Q: How does an antibody grip a surface that mixes acidic and basic side chains with a tryptophan and stretches of open loop backbone? That is the problem at this site on the bromodomain of human BAZ1A.

Target: GGVHELSAFEQLVVELVRHDDSWPFLKLVSKIQVPDYYDIIKKPIALNIIREKVNKCEYKLASEFIDDIELMFSNCFEYNPRNTSEAKAGTRLQAFFHIQAQKL

Starting antibody Fv: VH: QVQLQESGPGLVKPSQTLSLTCTVSGYSISSGYYWHWIRQHPGKGLEWIGSIHRSGDTDYNPSLKSLVTISADTSKNQFSLKLSSVTAADTAVYYCARTDYYWGSHRYGMDVWGQGTTVTVSS VL: DIQMTQSPSSVSASVGDRVTITCKASQSISYYVAWYQQKPGKAPEPLIYDASSLESGVPSRFSGSGSGTDFTLTISSLQPEDFATYYCQQFYSTPYTFGQGTKLEIK

Predicted complex (target, then binder):
Amino acid sequence: GGVHELSAFEQLVVELVRHDDSWPFLKLVSKIQVPDYYDIIKKPIALNIIREKVNKCEYKLASEFIDDIELMFSNCFEYNPRNTSEAKAGTRLQAFFHIQAQKL
Amino acid sequence: QVQLQESGPGLVKPSQTLSLTCTVSGYSISSGYYWHWIRQHPGKGLEWIGSIHRSGDTDYNPSLKSLVTISADTSKNQFSLKLSSVTAADTAVYYCARTDYYWGSHRYGMDVWGQGTTVTVSS
Amino acid sequence: DIQMTQSPSSVSASVGDRVTITCKASQSISYYVAWYQQKPGKAPEPLIYDASSLESGVPSRFSGSGSGTDFTLTISSLQPEDFATYYCQQFYSTPYTFGQGTKLEIK
């Protein structure tokens, strides 16, 4: 957890946000648009929240940062069947994340 | 301006393979998000055939899955449809279309369409 | 497969009238809906994306609304160029199905 590790978390989040398949993950799912989402997903998380946690130095270990990112994908796959546009985007972004996470 | 143009034979015999090409001008296909094929049967509505993602991943309508192949050739700025073992039921106007990516979001829609090409399957 | 059911199948209206076309999904699809206009002999043209957002260049008399299963396209004051067939399409899951269409005719 030093300054270099926090900079690495920020860089990785920026790379995720810039990826074409980040669109389902930029902000929390809207309850108005998806009324039953929060009945099913109990630990919601999104890239804007993860980025804010990085900015506030809330991650003490790389494992905590990785766990939040993986939770984000796990939520996507729990709520969305595999043939949905969101699950397809999640699959591709998660693969990208696994490559980038090797740098941590 | 982005333009999409379908090309291929207008008449195909039953049991043959229908092969169509969509030529994209004014825009690189590698920059798009999804590229689609859609058809419209005479006097009926629109049917999604399939799509190719910029990564090369394809999705096909399950009703056509074993018969359809969609591919892209970035060097020619084209993507193609092959539909095997055609019957008279495959007579339709065929369209290609794009779903683009907007900064920080994805639009649910096909924002640019080709003009369409009529394909008749007849002996 | 998600079925998109449009109502009405056709509507007869006059220039200046307000027209509402509905599209009902067989399951919840969030806001993953687009609307298209198609004139005879022409390709469909995009009108609405994300259920309610106007495509570039589309006149402000067109509007879309809805989420979940029930979606509407509204034309607030019909113009002569608006007589066409209108389709909804869902993008929630493959196959990306269209509604059967609504033909808007001059009265």
């Amino acid at each position: 957890g030093g300054v270099h590790e926090l900079s690495a978390f920020e860089q990785l989040v920026v790379e995720l946000v810039r990826h074409d398949d980040s669109w389902p993950f930029l902000k929390l799912v809207s309850k108005i648009q998806v009324p039953d989402y929060y009945d099913i997903i109990k630990k919601p998380i999104a890239l804007n929240i993860i980025r804010e946690k990085v900015n506030k130095c809330e991650y003490k270990l790389a494992s905590e940062f990785i766990d939040d990112i993986e939770l984000m994908f796990s939520n996507c796959f729990e709520y969305n069947p595999r043939n949905t546009s969101e699950a397809k985007a999640g699959t591709r972004l998660q693969a990208f994340f696994h490559i980038q996470a090797q740098k941590l | 301006q982005v333009q999409l143009q379908e090309s291929g034979p207008g008449l195909v015999k039953p049991s043959q393979t229908l092969s169509l090409t969509c030529t994209v001008s004014g825009y690189s296909i590698s920059s798009g998000y999804y590229w689609h094929w859609i058809r419209q049967h005479p006097g009926k509505g629109l049917e999604w055939i399939g799509s190719i993602h910029r990564s090369g991943d394809t999705d096909y309508n399950p009703s056509l899955k074993s018969l359809v192949t969609i591919s892209a050739d970035t060097s020619k700025n084209q993507f193609s449809l092959k539909l095997s073992s055609v019957t008279a039921a495959d007579t339709a106007v065929y369209y290609c279309a794009r779903t683009d990516y907007y900064w920080g979001s994805h639009r649910y829609g096909m924002d640019v369409w080709g003009q369409g090409t009529t394909v008749t399957v007849s002996s | 497969d998600i079925q998109m059911t449009q109502s009405p199948s056709s509507v007869s209206a006059s220039v200046g009238d307000r027209v509402t076309i509905t599209c009902k999904a067989s399951q919840s699809i969030s806001y993953y809906v687009a609307w298209y206009q198609q004139k005879p002999g022409k390709a469909p043209e995009p009108l609405i994306y994300d259920a309610s957002s106007l495509e570039s260049g589309v006149p402000s008399r067109f509007s879309g609304s809805g989420s979940g299963t029930d979606f509407t396209l509204t034309i607030s004051s019909l113009q002569p160029e608006d007589f066409a067939t209108y389709y909804c399409q869902q993008f929630y899951s493959t196959p990306y199905t269209f509604g059967q269409g609504t033909k808007l005719e001059i009265k």

A: It needs matched charges, hydrogen bonds and aromatic packing together. With each chain numbered sequentially, heavy-chain R54 and D59 form salt bridges with target D20 and K88, heavy-chain H106 and Y108 lie against target W23, and light-chain CDR3 hydrogen-bonds to target N83 and S85. All structures and binding outcomes here are computed predictions, not measurements.

Q: With that design as the reference, what do light-chain Y31S and D50Y do?

A: They bring a large predicted loss. Light-chain Y31 rests on target Q33, while D50 has no regular partner. The mutant cannot be placed reliably, so contacts cannot tell which swap is responsible.

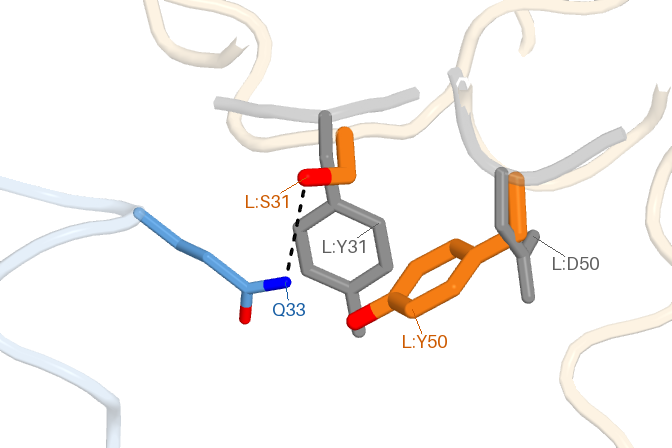
Light-chain Y31S and D50Y near target Q33, with old side chains gray, new ones orange and target residues blue. Dashes in these pictures mark polar contacts in a single prediction; a bond that most other predictions lack is treated as absent in the text.

Q: What about heavy-chain Y101R and R107S with light-chain Y31S?

A: The modelled interaction probably gets weaker. Heavy-chain R101 keeps the packing on target D20 and adds a salt bridge, and position 107 stays unengaged. But light-chain S31 only grazes target Q33, and heavy-chain H106 leaves target W23. The lost packing may outweigh the new charge pair.

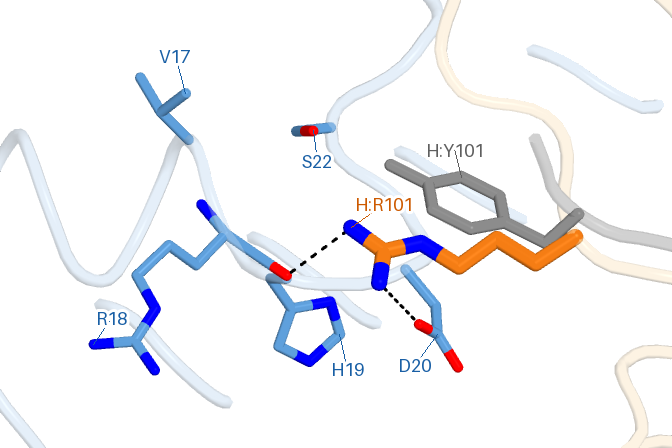
Heavy-chain Y101R with target V17, R18, H19, D20 and S22.

Q: And heavy-chain D59R with light-chain Y92D?

A: This pair is predicted to impair binding severely. No dependable pose emerges, but arginine plausibly repels target K88, which heavy-chain D59 attracts. Light-chain Y92, whose backbone bonds to target S85, also gives up the ring that covers target T84.

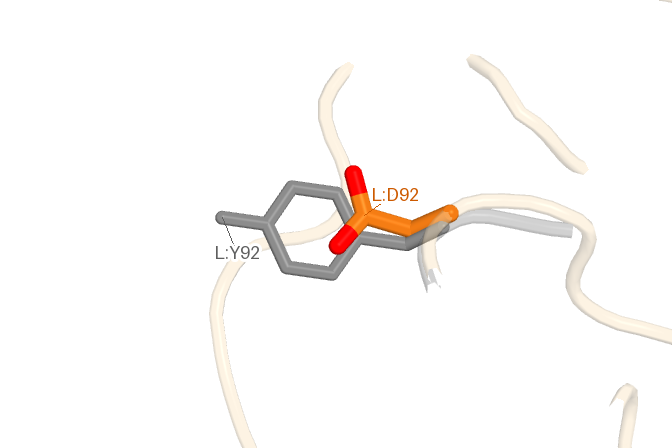
Light-chain Y92D, with the old binder overlaid on the new pose and no target residue near enough to draw.

Q: How does heavy-chain W103Y with light-chain Y31S fare?

A: It gives a predicted gain and becomes the reference. Heavy-chain W103 has no stable contact, whereas the smaller tyrosine settles against target V17 and R18. Light-chain S31 loses most of its hold on target Q33, so the new packing is the likelier cause, though neither swap is isolated.

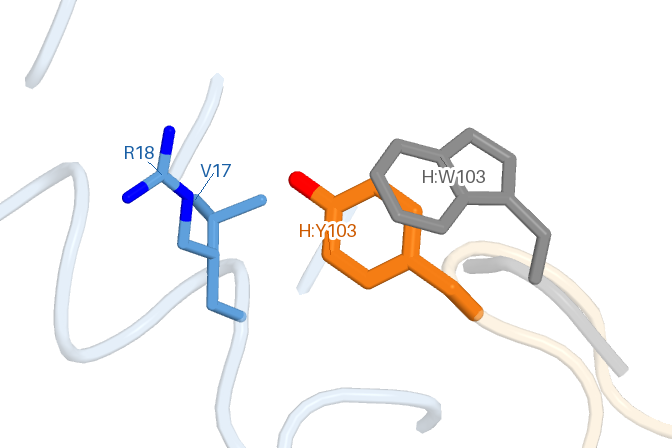
Heavy-chain W103Y beside target V17 and R18.

Q: What follows from heavy-chain Y101I and G104W with light-chain F91S?

A: A large predicted loss, with no trustworthy pose. In the reference, heavy-chain Y101 lies against target D20 and W23, heavy-chain G104 is unengaged, and the backbone of light-chain F91 bonds to target S85. Removing two rings and crowding a glycine position could reshape both loops.

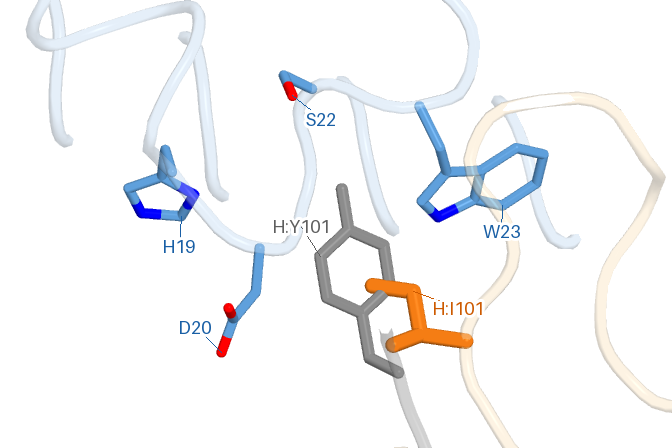
Heavy-chain Y101I with target H19, D20, S22 and W23.

Q: Suppose heavy-chain Y103W comes with light-chain T94Y?

A: The modelled interaction gets far weaker. The tyrosine that meets target V17 and R18 is gone, and a bulky ring arrives where the backbone of light-chain T94 bonds to target N83. Crowding is possible, but the mutant's placement is too uncertain to show it.

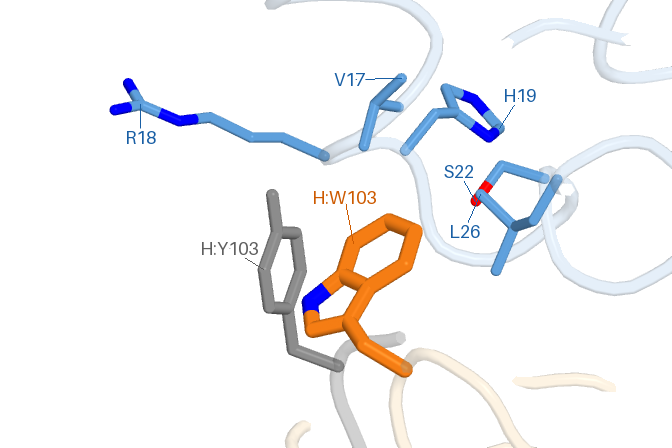
Heavy-chain Y103W with target V17, R18, H19, S22 and L26.

Q: And heavy-chain Y103W with light-chain T94S?

A: That is predicted to diminish binding. Light-chain S94 preserves the bonds to target N83 and, along with light-chain Y96, gains one to target K88. However, heavy-chain D59 stops packing against that lysine, and heavy-chain W103 lets go of target V17 and R18. The added hydrogen bonds apparently do not compensate.

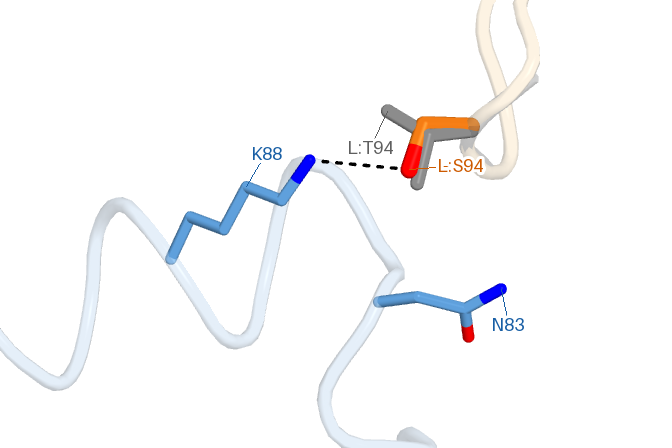
Light-chain T94S beside target N83 and K88.

Q: What about heavy-chain Y103W with light-chain Q27E?

A: It is predicted to be very harmful, and the pose is unresolved. The tyrosine against target V17 and R18 is again removed, but light-chain Q27 has no regular target partner, so contacts leave the size of the loss unexplained.

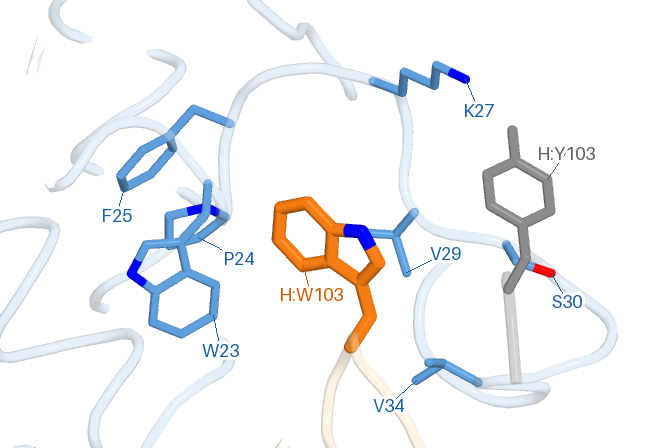
Heavy-chain Y103W, with the old binder overlaid on the new pose, near target W23, P24, F25 and K27.

Q: And heavy-chain Y103W with light-chain S30R and F91W?

A: A slight predicted gain makes this the reference. Light-chain S30 only brushes target Q33 and V34, but the longer, positive arginine lies against V34, hydrogen-bonds to N80 and forms a salt bridge with E86. Light-chain W91 retains the backbone bond to target S85.

Heavy-chain W103 now nestles against target V17, R18 and L26 and hydrogen-bonds to the V17 backbone. Whether tryptophan fits here therefore seems to depend on the swaps accompanying it.

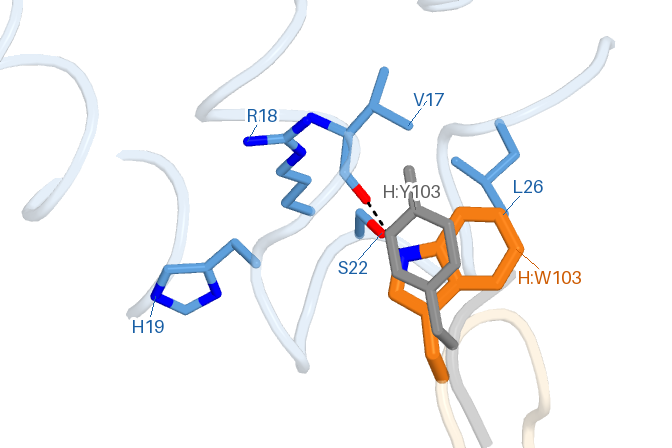
Heavy-chain Y103W among target V17, R18, H19, S22 and L26.

Q: What happens with heavy-chain Y102E, S105E, Y108F and G109A, plus light-chain S31T?

A: Together they are predicted to boost binding, and all enter the reference. Heavy-chain F108 meets target W23 and S85 as tyrosine does, suggesting the hydroxyl is dispensable. Heavy-chain position 105 loses a faint touch on target W23, and the other three positions stay unengaged. These contacts do not explain the gain.

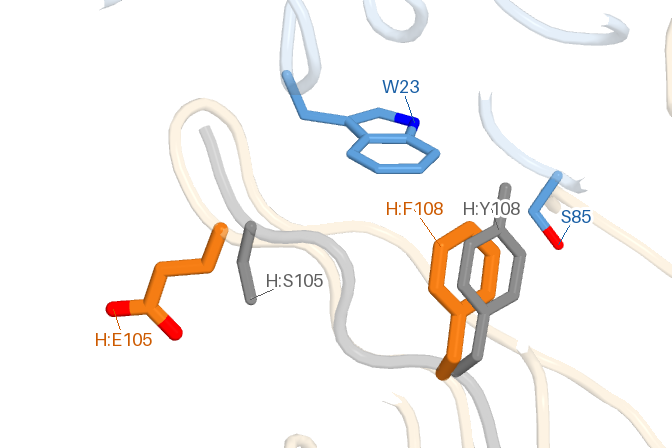
Heavy-chain Y108F and S105E with target W23 and S85.

Q: How about heavy-chain D57W and light-chain Y96E?

A: The predicted loss is large, leaving no credible pose. Heavy-chain D57 skims target R92, and light-chain Y96 hydrogen-bonds to target S85. Losing an acid near arginine could hurt, as could replacing tyrosine with a shorter, charged group that cannot normally donate a hydrogen bond.

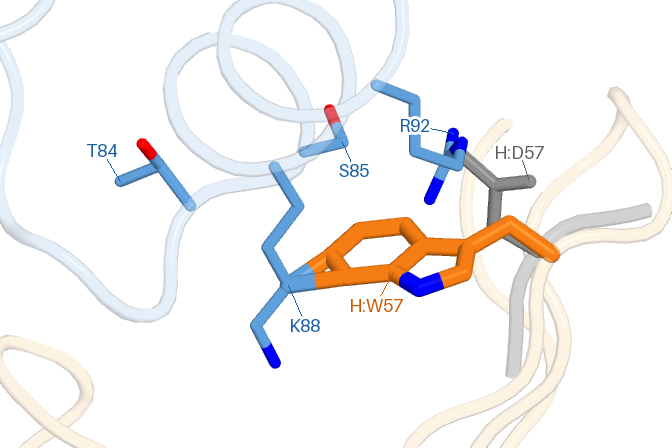
Heavy-chain D57W, with the old binder overlaid on the new pose, near target T84, S85, K88 and R92.

Q: What do heavy-chain E105S and A109G with light-chain S28Y do?

A: They are predicted to be harmless but no help, so the reference stays. None of these positions holds the target steadily before or after, which fits the flat result.

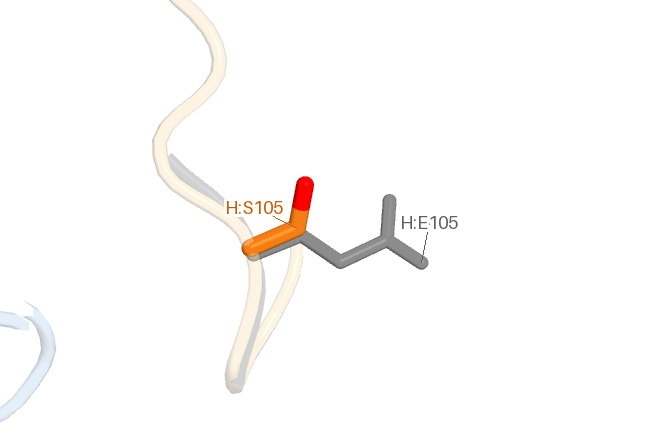
Heavy-chain E105S, with no target residue near enough to draw.

Q: And heavy-chain Y101H with light-chain S28N and R30Y?

A: Predicted binding is about level, and the swaps are not kept. Heavy-chain H101 trades packing and a hydrogen bond at target D20 for packing at W23. Light-chain Y30 still meets target V34 but exchanges the E86 salt bridge for a hydrogen bond to target Y79. Light-chain position 28 stays free, while heavy-chain Y33 adds contacts with target D21 and R92. These exchanges may cancel out.

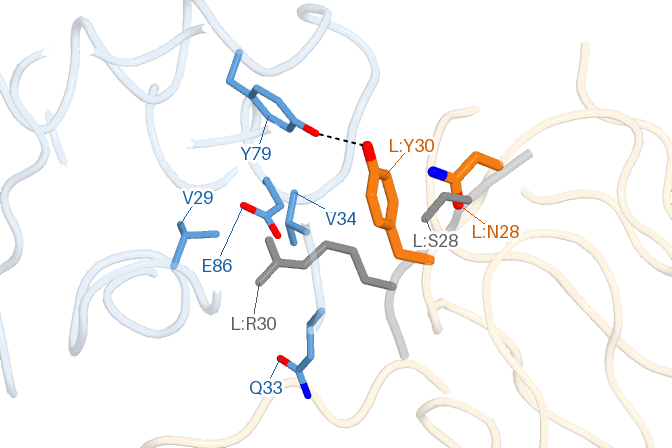
Light-chain R30Y and S28N with target V29, Q33, V34, Y79 and E86.

Q: What about heavy-chain E105S and A109G with light-chain S93G?

A: The modelled interaction hardly changes, so the reference stands. Light-chain S93 sits against target N83 and T84, which glycine merely brushes. Heavy-chain S105 grazes target W23, heavy-chain G109 stays free, and heavy-chain Y33 stops packing against target D20. These shifts appear tolerable.

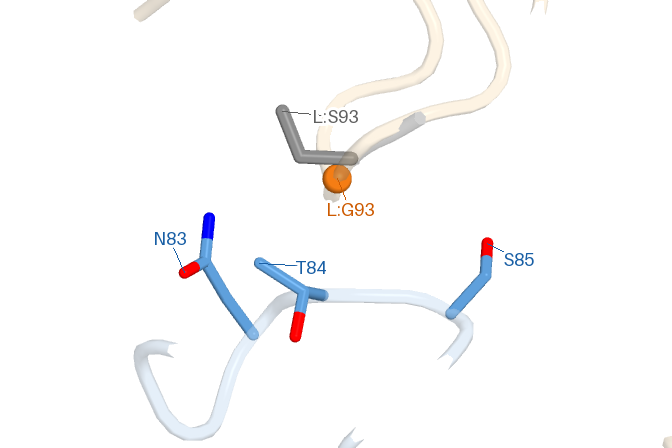
Light-chain S93G beside target N83, T84 and S85.

Q: And heavy-chain E105S, H106F and A109G with light-chain S93A?

A: This mutant is predicted to improve binding slightly and becomes the reference. Heavy-chain F106 keeps histidine's contact with target W23 and also reaches S85, while light-chain A93 preserves the packing on target N83 and T84. Heavy-chain S105 and G109 contact little or nothing and also occur in two neutral mutants. That points to the larger, less polar ring, the alanine, or both.

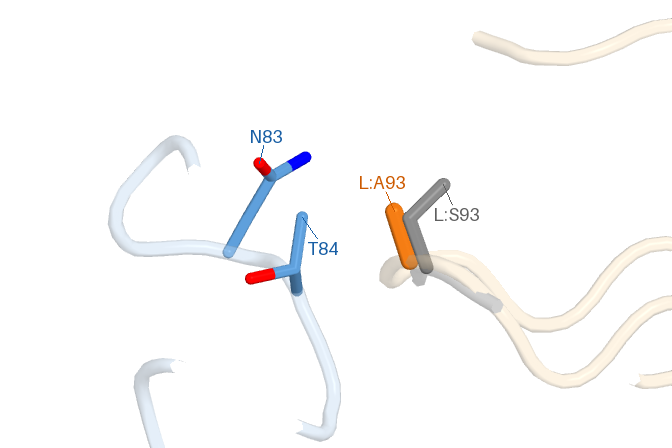
Light-chain S93A beside target N83 and T84.

Q: What does heavy-chain Y101F do alone?

A: It is predicted to be neutral and is not carried forward. The ring still rests on target D20 but loses the hydrogen bond to its backbone, suggesting the hydroxyl adds little overall. Elsewhere, heavy-chain D57 gains packing on target R92, and light-chain R30 leaves target V34.

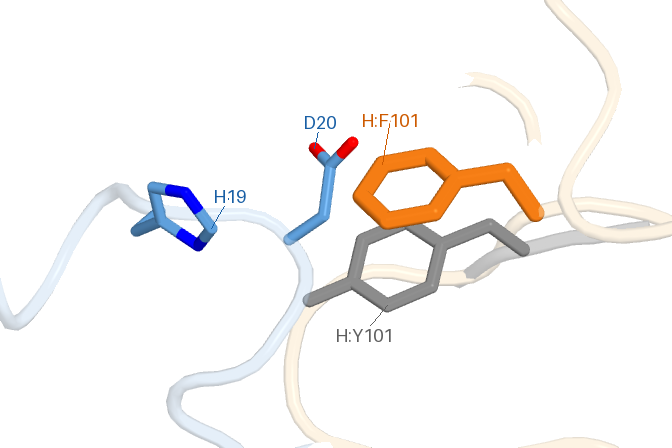
Heavy-chain Y101F beside target H19 and D20.

Q: How do heavy-chain M110F and light-chain E55Q fare?

A: They give a predicted loss, so the reference is unchanged. Neither position engages the target before or after, yet heavy-chain W103 loses its hydrogen bond to target V17 and its packing on V17 and L26. New contacts from heavy-chain F108 to target S85 and light-chain T31 to target Q33 seem insufficient. An indirect shift of heavy-chain CDR3 is plausible.

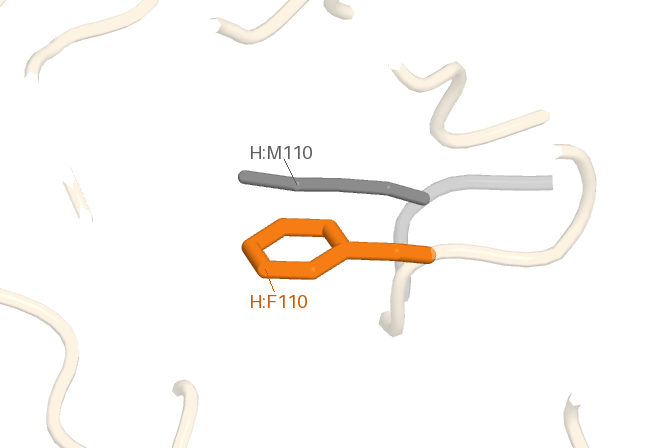
Heavy-chain M110F, with no target residue close enough to show.

Q: Which design comes out best overall?

A: The current reference, a large predicted gain over the start. It carries heavy-chain Y102E, H106F and Y108F, and light-chain S30R, Y31T, F91W and S93A.

Final design: VH: QVQLQESGPGLVKPSQTLSLTCTVSGYSISSGYYWHWIRQHPGKGLEWIGSIHRSGDTDYNPSLKSLVTISADTSKNQFSLKLSSVTAADTAVYYCARTDYEWGSFRFGMDVWGQGTTVTVSS VL: DIQMTQSPSSVSASVGDRVTITCKASQSIRTYVAWYQQKPGKAPEPLIYDASSLESGVPSRFSGSGSGTDFTLTISSLQPEDFATYYCQQWYATPYTFGQGTKLEIK

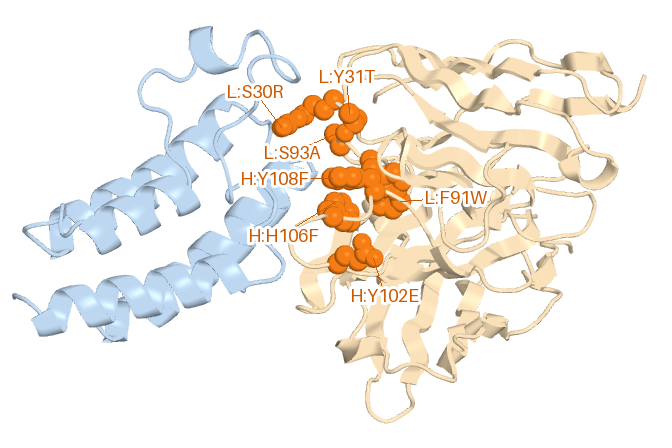
The final complex, with the target pale blue, the binder pale orange and side chains differing from the start as orange spheres.

Q: So what does this target want from a binder?

A: The predictions favor aromatic packing flanked by matched charges. Phenylalanines at heavy-chain 106 and 108 cover target W23, and a ring at heavy-chain 103 seems useful when seated against target V17 and R18. Heavy-chain 101 accepts tyrosine, phenylalanine or, in one combination, histidine. Heavy-chain R54 and D59 and light-chain R30 pair with target D20, K88 and E86, though the last pairing appears replaceable.

Hydrogen bonds run from heavy-chain Y33 to target D21 and W23, from heavy-chain Y34 and H53 to target R92, and from light-chain Y32 to target E86. Light-chain CDR3 holds target N83 to S85 largely through its backbone, with small residues at 93 and 94.

Although combined swaps blur the blame, the predictions disfavor reversing the charge at heavy-chain 59, putting acids at light-chain 92 or 96, adding bulk at light-chain 94, stripping rings from the CDR3 loops, and unseating heavy-chain 103.